# Side-chain packing between a minibinder and an HNH endonuclease family protein

The chemical problem at this site was one of mixed character. The target, an HNH endonuclease family protein from Actinomycetes, presented a largely helical surface in which alanines and aliphatic residues lay among arginines, lysines and acids. A 76-residue minibinder met this surface with its second and third helices and the loop between them.

Target sequence: MKGRAPKTGYTRDEFGPAWADTDHNGCDTRNDILARDLANETFKPGTNNCVVAEGTLADKYTGTTINFVRGQDTSSDVQIDHIVPLSDAWQKGAQQLTADRRKEFANDPLNLMAADGPTNSAKGDKDAATWLPPNRAFRCEYVARQTAVKAKYQLWVTRAERDAIAGILTGCR

Starting binder sequence: DDERVRDLRAVIAERRRVLRRRRRGKRVSGRAVHRVVVAMALVFLEHFRVPDEEDRDIHREFIKVFVALIELMRRR

A model of the two together, with the target as the first chain:
């Protein structure tokens, strides 16, 4: 367990480009996770089944079903969340990783989930001591996935964060 | 330190049984996967420190097992 490292020097770019679209026919990370997590997907014609146009999300953070429709005003209704947020990771060991390793972290499907946009915005960069999913049924999986991500990337937890995670896990037995 | 290694080894053995059942095409209960995942997370939190050189291989194996079980839980 360690305290927070300084946030100084954090920028999103330290984790590589946001959802790189290497070509208009390629499947960027965002569309890969949408295709994984949505049900009843349709795809934009001419995109080789990479660009998700519509689908339904059984949202784990809220426990509700959300209709995804790609569009200027609707795409943000479903966001791709970093389950361990990038800024949180930066303050807890990610600034000690190589740039390549941070890029892996930001694009790792283990740390990625399609989620309700408003709920994801409310979570922000908070850890388990300051935010948990409103859907109590998901909390066991949520903290277990955060723990696995932190183990994989050798990130630490603060004491408050550790106690919150352990408290949830003890109730899952 | 011997207690820590014993705990890690016990949890790894439990996970291998779950994966062995899956590889044989047998149904693996969601409760069994959930229980093992919870146990691994708790063990990791108790031993969340940099291991010495002799412990690095066991910790590396633990992390691989843990990640594999999280993926199994997610797909269910």
């Amino acid at each position: 367990m360690k305290g927070r490292a300084p946030k100084t020097g954090y920028t999103r770019d330290e984790f590589g480009p946001a959802w790189a679209d290497t070509d208009h026919n390629g499947c960027d990370t965002r569309n890969d996770i949408l295709a994984r997590d949505l049900a009843n997907e349709t795809f934009k014609p001419g995109t080789n089944n990479c660009v998700v146009a519509e689908g339904t999300l059984a949202d784990k953070y809220t426990g509700t079903t959300i209709n995804f429709v790609r569009g200027q005003d609707t795409s943000s209704d479903v966001q791709i969340d970093h389950i361990v947020p990038l800024s949180d990771a930066w303050q807890k060991g990610a600034q000690q990783l190589t740039a390549d390793r941070r890029k892996e972290f930001a694009n790792d499907p283990l740390n990625l989930m399609a989620a309700d946009g408003p709920t994801n915005s409310a979570k922000g960069d908070k850890d388990a001591a300051t935010w948990l999913p409103p859907n109590r049924a998901f909390r066991c999986e949520y903290v277990a996935r955060q723990t696995a991500v932190k183990a994989k990337y050798q990130l630490w937890v603060t004491r408050a964060e550790r106690d919150a995670i352990a408290g949830i896990l003890t109730g899952c037995r | 330190d011997d207690e820590r290694v014993r705990d890690l080894r016990a949890v790894i053995a439990e996970r291998r049984r779950v994966l062995r059942r899956r590889r044989r095409g047998k149904r693996v209960s969601g409760r069994a996967v959930h229980r093992v995942v919870v146990a691994m997370a708790l063990v990791f939190l108790e031993h969340f420190r940099v291991p010495d050189e002799e412990d690095r291989d066991i910790h590396r194996e633990f992390i691989k097992v843990f990640v594999a079980l999280i993926e199994l839980m997610r797909r269910r």

All structures and binding effects described here were inferred by computation, not observed. Each mutant was compared with the reference, the best design up to that point. Edited residues always belong to the binder.

## The binding faces of helices 2 and 3

As long as isoleucine 70 to lysine was included, the binder was predicted to fall far below the reference. From helix 3, Ile70 had packed against the target's Leu110, Ala144, Arg145 and Ala148. The mutant had no reliable pose, plausibly because a charge was costly to bury there.

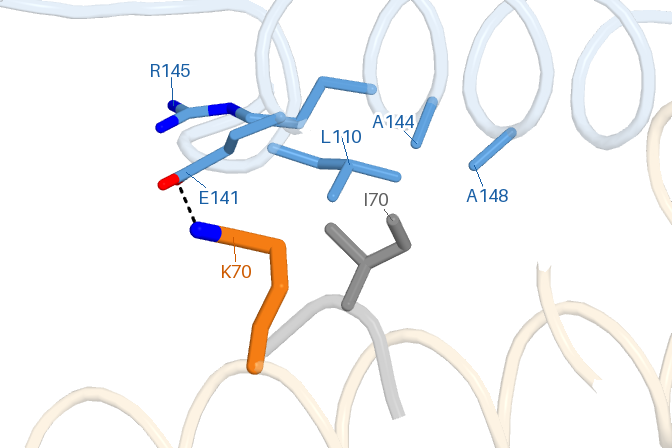
Isoleucine 70 to lysine near the target's Leu110, Ala144, Arg145 and Ala148, with the old side chain gray, the new one orange and target residues blue. Here and below, any dashes link polar atoms that lie close in one sampled model; the text counts only contacts that most of the models share.

With leucine 45 to alanine and arginine 74 to glutamate, predicted association deteriorated sharply. Leu45 (helix 2) had touched the target's Thr147, Ile165 and Ala166, and Arg74 (helix 3) its Arg36 and Arg145. Glutamate might have relieved repulsion with Arg36, but no dependable complex emerged, and the two effects could not be separated.

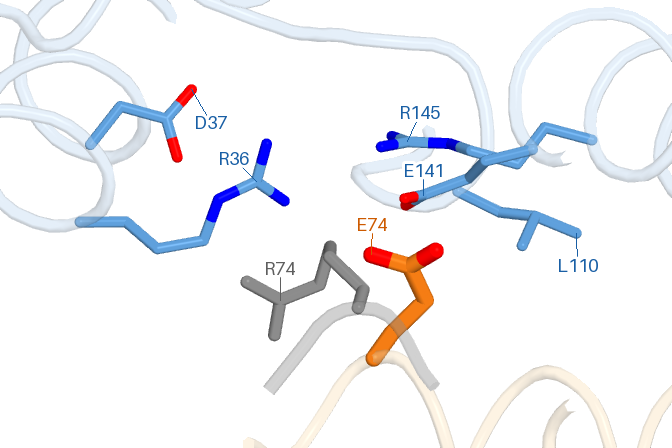
Arginine 74 to glutamate near the target's Arg36 and Arg145.

For leucine 45 to alanine alone, computed affinity was severely compromised, again without a credible pose. This truncation was therefore enough to explain the preceding result. A methyl group probably could not fill the space beside the target's Ile165 and Ala166.

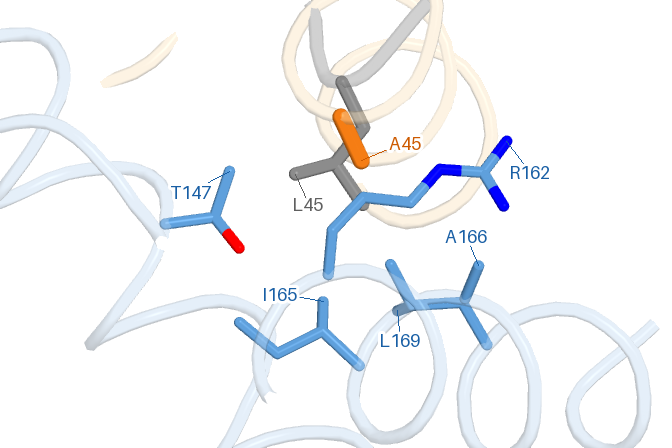
Leucine 45 to alanine near the target's Thr147, Ile165 and Ala166.

The phenylalanine 66 to isoleucine mutant, set against the reference, was a much weaker binder in the prediction. The ring on helix 3 had covered the target's Thr147 and Ala148. The pose became uncertain, suggesting that a smaller, branched side chain could not replace that flat surface.

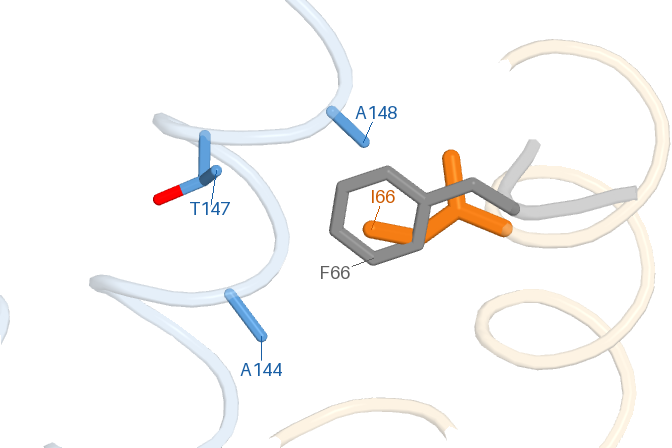
Phenylalanine 66 to isoleucine near the target's Thr147 and Ala148.

## Along helix 3

The isoleucine 63 to valine mutant was predicted to bind better and became the reference. Valine, one carbon smaller, kept the packing against the target's Ala151 and Lys152. Elsewhere, binder Pro51 reached the target's Gln154, while binder Arg74 left Arg145. A small adjustment of the pose may have accounted for the gain.

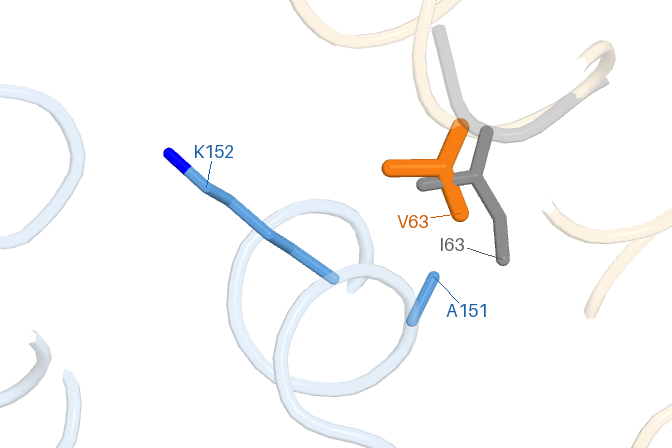
Isoleucine 63 to valine beside the target's Ala151 and Lys152.

The isoleucine 70 to glutamate mutant was expected to lose much of its affinity. Like lysine, glutamate gave no reliable pose, despite the target's nearby Arg145. Since both charges fared badly, the patch around Leu110 and Ala148 appeared to need a nonpolar partner.

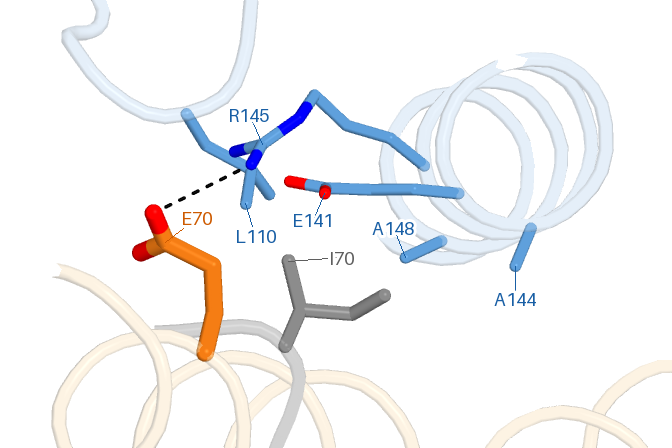
Isoleucine 70 to glutamate near the target's Leu110, Ala144, Arg145 and Ala148.

Carrying valine 67 to alanine and arginine 74 to glutamine, the binder underperformed the reference in the model. Ala67 only grazed the target's Leu110, against which valine had packed. Gln74 exchanged the like-charged neighbour Arg36 for contact with Arg145. Any electrostatic relief seemed insufficient to offset the lost packing.

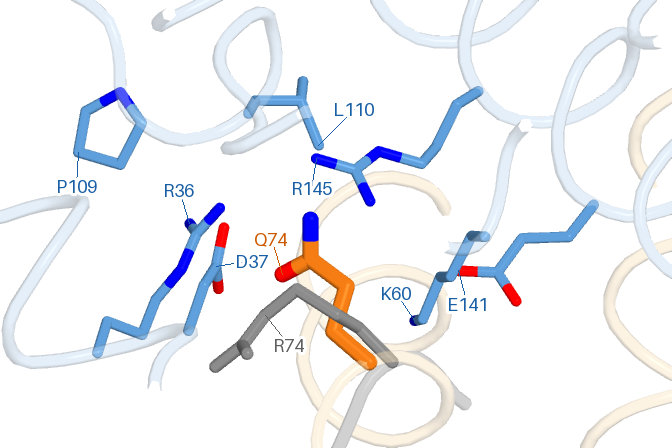
Arginine 74 to glutamine near the target's Arg36 and Arg145.

## Helix 2 and the neighbouring aromatic positions

With alanine 41 to histidine, modelled association deteriorated greatly. Ala41, on helix 2, had sat against the target's Thr147 and Leu169. No trustworthy pose was found, most likely because a bulky, polar ring did not fit where a methyl group had.

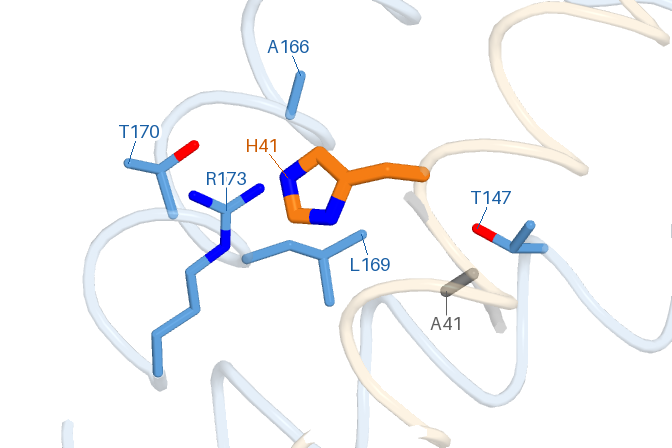
Alanine 41 to histidine, laid onto the earlier design's pose, near the target's Thr147 and Leu169.

For phenylalanine 48 to tryptophan together with isoleucine 70 to tryptophan, predicted affinity was compromised. In the binder's loop, Trp48 retained the target's Trp156 and added Leu155. Trp70 kept Leu110 and Arg145 and hydrogen-bonded to Glu141, but lost Ala144 and Ala148, while binder Phe66 shifted from Thr147 to Ala144. The added bulk may have disturbed the fit, although neither edit was isolated.

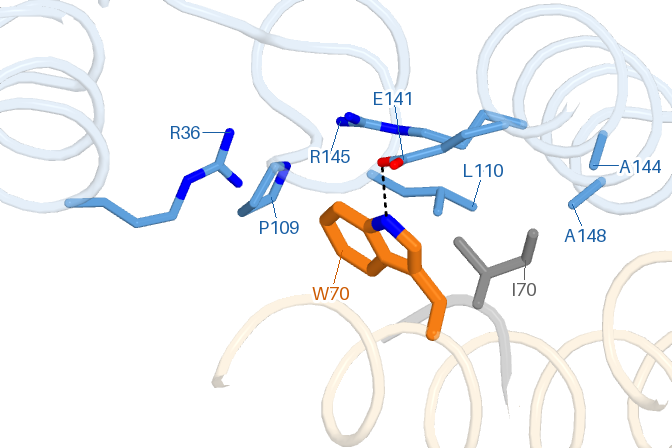
Isoleucine 70 to tryptophan near the target's Leu110, Glu141, Ala144, Arg145 and Ala148.

The leucine 42 to methionine mutant was a stronger predicted binder than the reference and replaced it. Methionine kept the target's Leu169 but released Ala166. The binder's Ala41 and Leu45 left Thr147, Ala41 met Ala144, Phe44 gained Lys150, and Arg49 approached the like-charged Arg162. The flexible, unbranched side chain perhaps allowed helix 2 to settle differently.

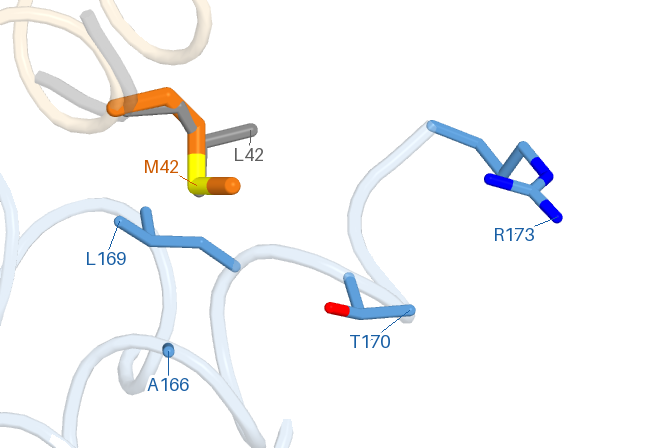
Leucine 42 to methionine near the target's Ala166 and Leu169.

## Helix 3 and its margins

The valine 67 to alanine mutant was computed to bind far worse and was dropped. Valine had packed on the target's Leu110 and Lys152, whereas alanine scarcely reached Leu110. Binder Phe44 also lost Lys150. Isolated here, the truncation supported lost packing as the explanation for its earlier result alongside Gln74.

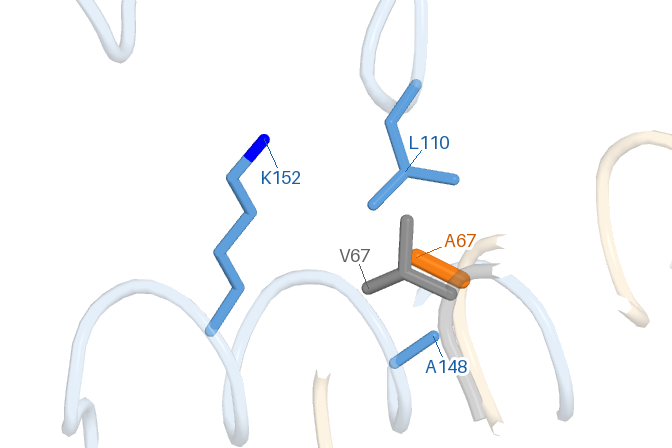
Valine 67 to alanine near the target's Leu110 and Lys152.

The aspartate 55 to methionine mutant was expected to keep roughly the affinity of the reference and was not adopted. Neither side chain at this helix 3 position made lasting contact with the target, so the added hydrophobic surface had no evident partner.

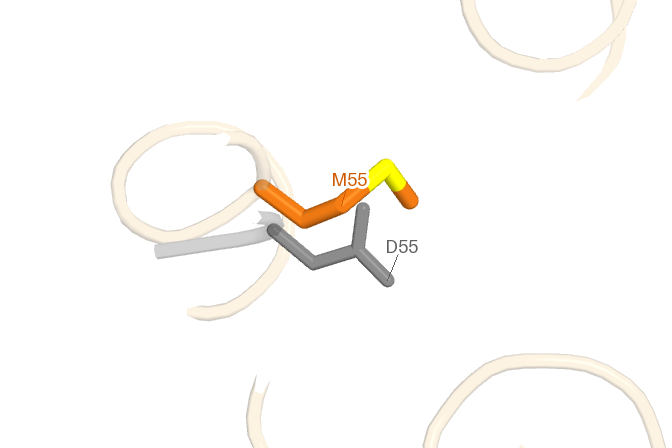
Aspartate 55 to methionine, with no target residue close enough to be drawn.

With methionine 73 to leucine included, the binder tracked the reference closely in the prediction, and methionine stayed. Both side chains rested against the target's Glu141, a contact that apparently tolerated either nonpolar shape.

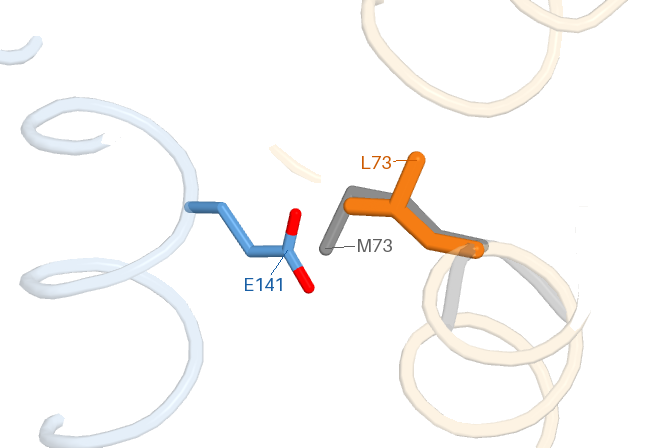
Methionine 73 to leucine beside the target's Glu141.

With phenylalanine 66 to isoleucine, now in the Val63 and Met42 background, predicted association again deteriorated sharply. This time a pose was available: isoleucine kept the target's Ala148 but lost Thr147. Binder Val67 also lost Leu110, and Phe44 lost Lys150, suggesting that the ring helped to seat both helices.

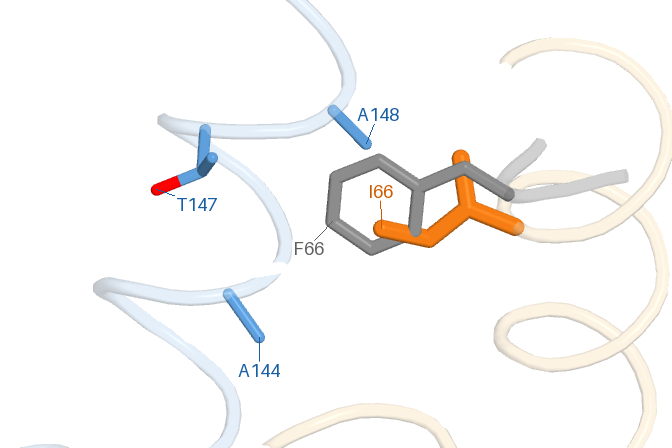
Phenylalanine 66 to isoleucine near the target's Ala144, Thr147 and Ala148.

## The connecting loop and its surroundings

For alanine 39 to glutamate with arginine 49 to glutamine, predicted affinity improved, and this mutant became the reference. Position 39, on helix 2, had no persistent target contact before or after. In the loop, Arg49 had lain against the target's Val157 and Arg162, whereas neutral Gln49 touched Met1. Relief of arginine–arginine repulsion was a plausible cause, but neither edit was tested alone.

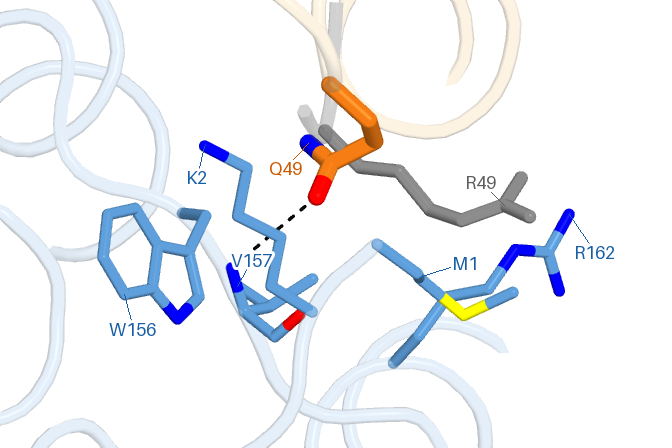
Arginine 49 to glutamine near the target's Met1, Val157 and Arg162.

The mutant combining arginine 22 to alanine and phenylalanine 48 to isoleucine was modelled as a weaker binder than the reference. Neither position, in helix 1 and the loop respectively, held a steady target contact before or after, so direct contacts did not explain the result. The effect may have been indirect: binder Phe44 lost the target's Lys150, and binder His59 lost its hydrogen bond to the Ala151 backbone.

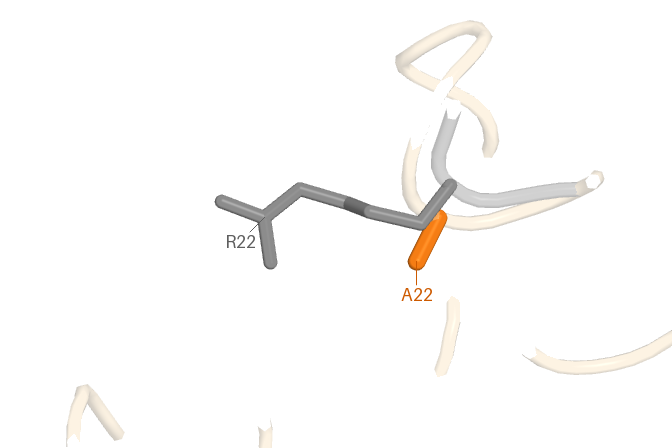
Arginine 22 to alanine, with no target residue close enough to be drawn.

The leucine 45 to isoleucine mutant was predicted to bind far worse and was discarded. Isoleucine kept the target's Ile165 but traded Ala166 for Thr147 and Arg162. Taken with the alanine result, this suggested that the site needed leucine's shape as well as its volume.

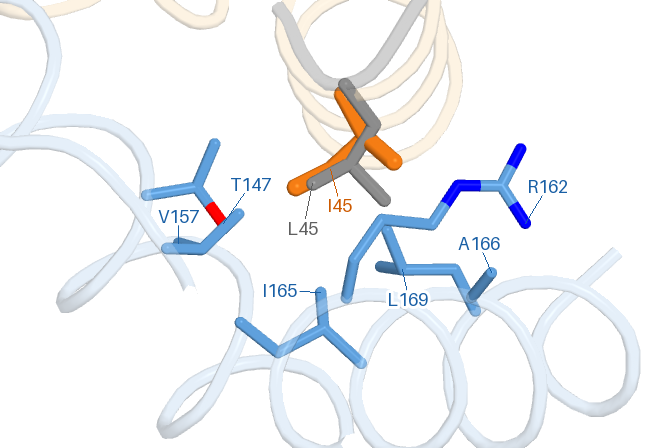
Leucine 45 to isoleucine near the target's Thr147, Arg162, Ile165 and Ala166.

## The interface as a whole

The best design carried isoleucine 63 to valine, leucine 42 to methionine, alanine 39 to glutamate and arginine 49 to glutamine. It was predicted to bind far better than the starting design, with a confidently modelled interface.

Final binder sequence: DDERVRDLRAVIAERRRVLRRRRRGKRVSGRAVHRVVVEMAMVFLEHFQVPDEEDRDIHREFVKVFVALIELMRRR

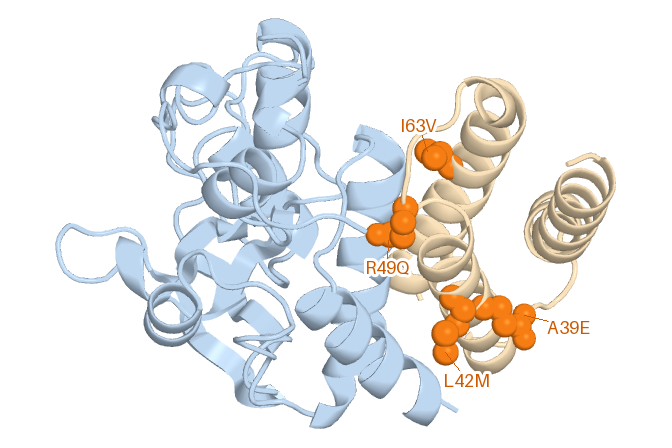
The final complex, with the target pale blue, the binder pale orange and side chains that differ from the start shown as orange spheres.

The predictions favored closely fitted nonpolar side chains on both contacting helices. On helix 2, these were a small Ala41 against the target's Ala144 and Leu169, a flexible Met42 against Leu169, and Leu45 against Ile165 and Ala166. On helix 3, they were a compact Val63 against the target's Ala151 and Lys152, an aromatic Phe66 over Thr147 and Ala148, Val67 against Leu110, and Ile70 among Leu110, Ala144, Arg145 and Ala148.

At the margins, the favored design placed a neutral residue at position 49, and its Glu46 formed a salt bridge with the target's Arg162. That contact, like those of binder Phe44 and His59, was never tested by direct substitution. Positions 55 and 73 tolerated the replacements tried.

The predictions argued against charge at position 70, a bulky polar ring at 41, truncation at 45 or 67, and isoleucine at 45 or 66. Paired tryptophans at 48 and 70 were also disfavored, despite a new hydrogen bond. Hydrophobicity alone was not enough for this target, which appeared to require a particular size and shape at each central position.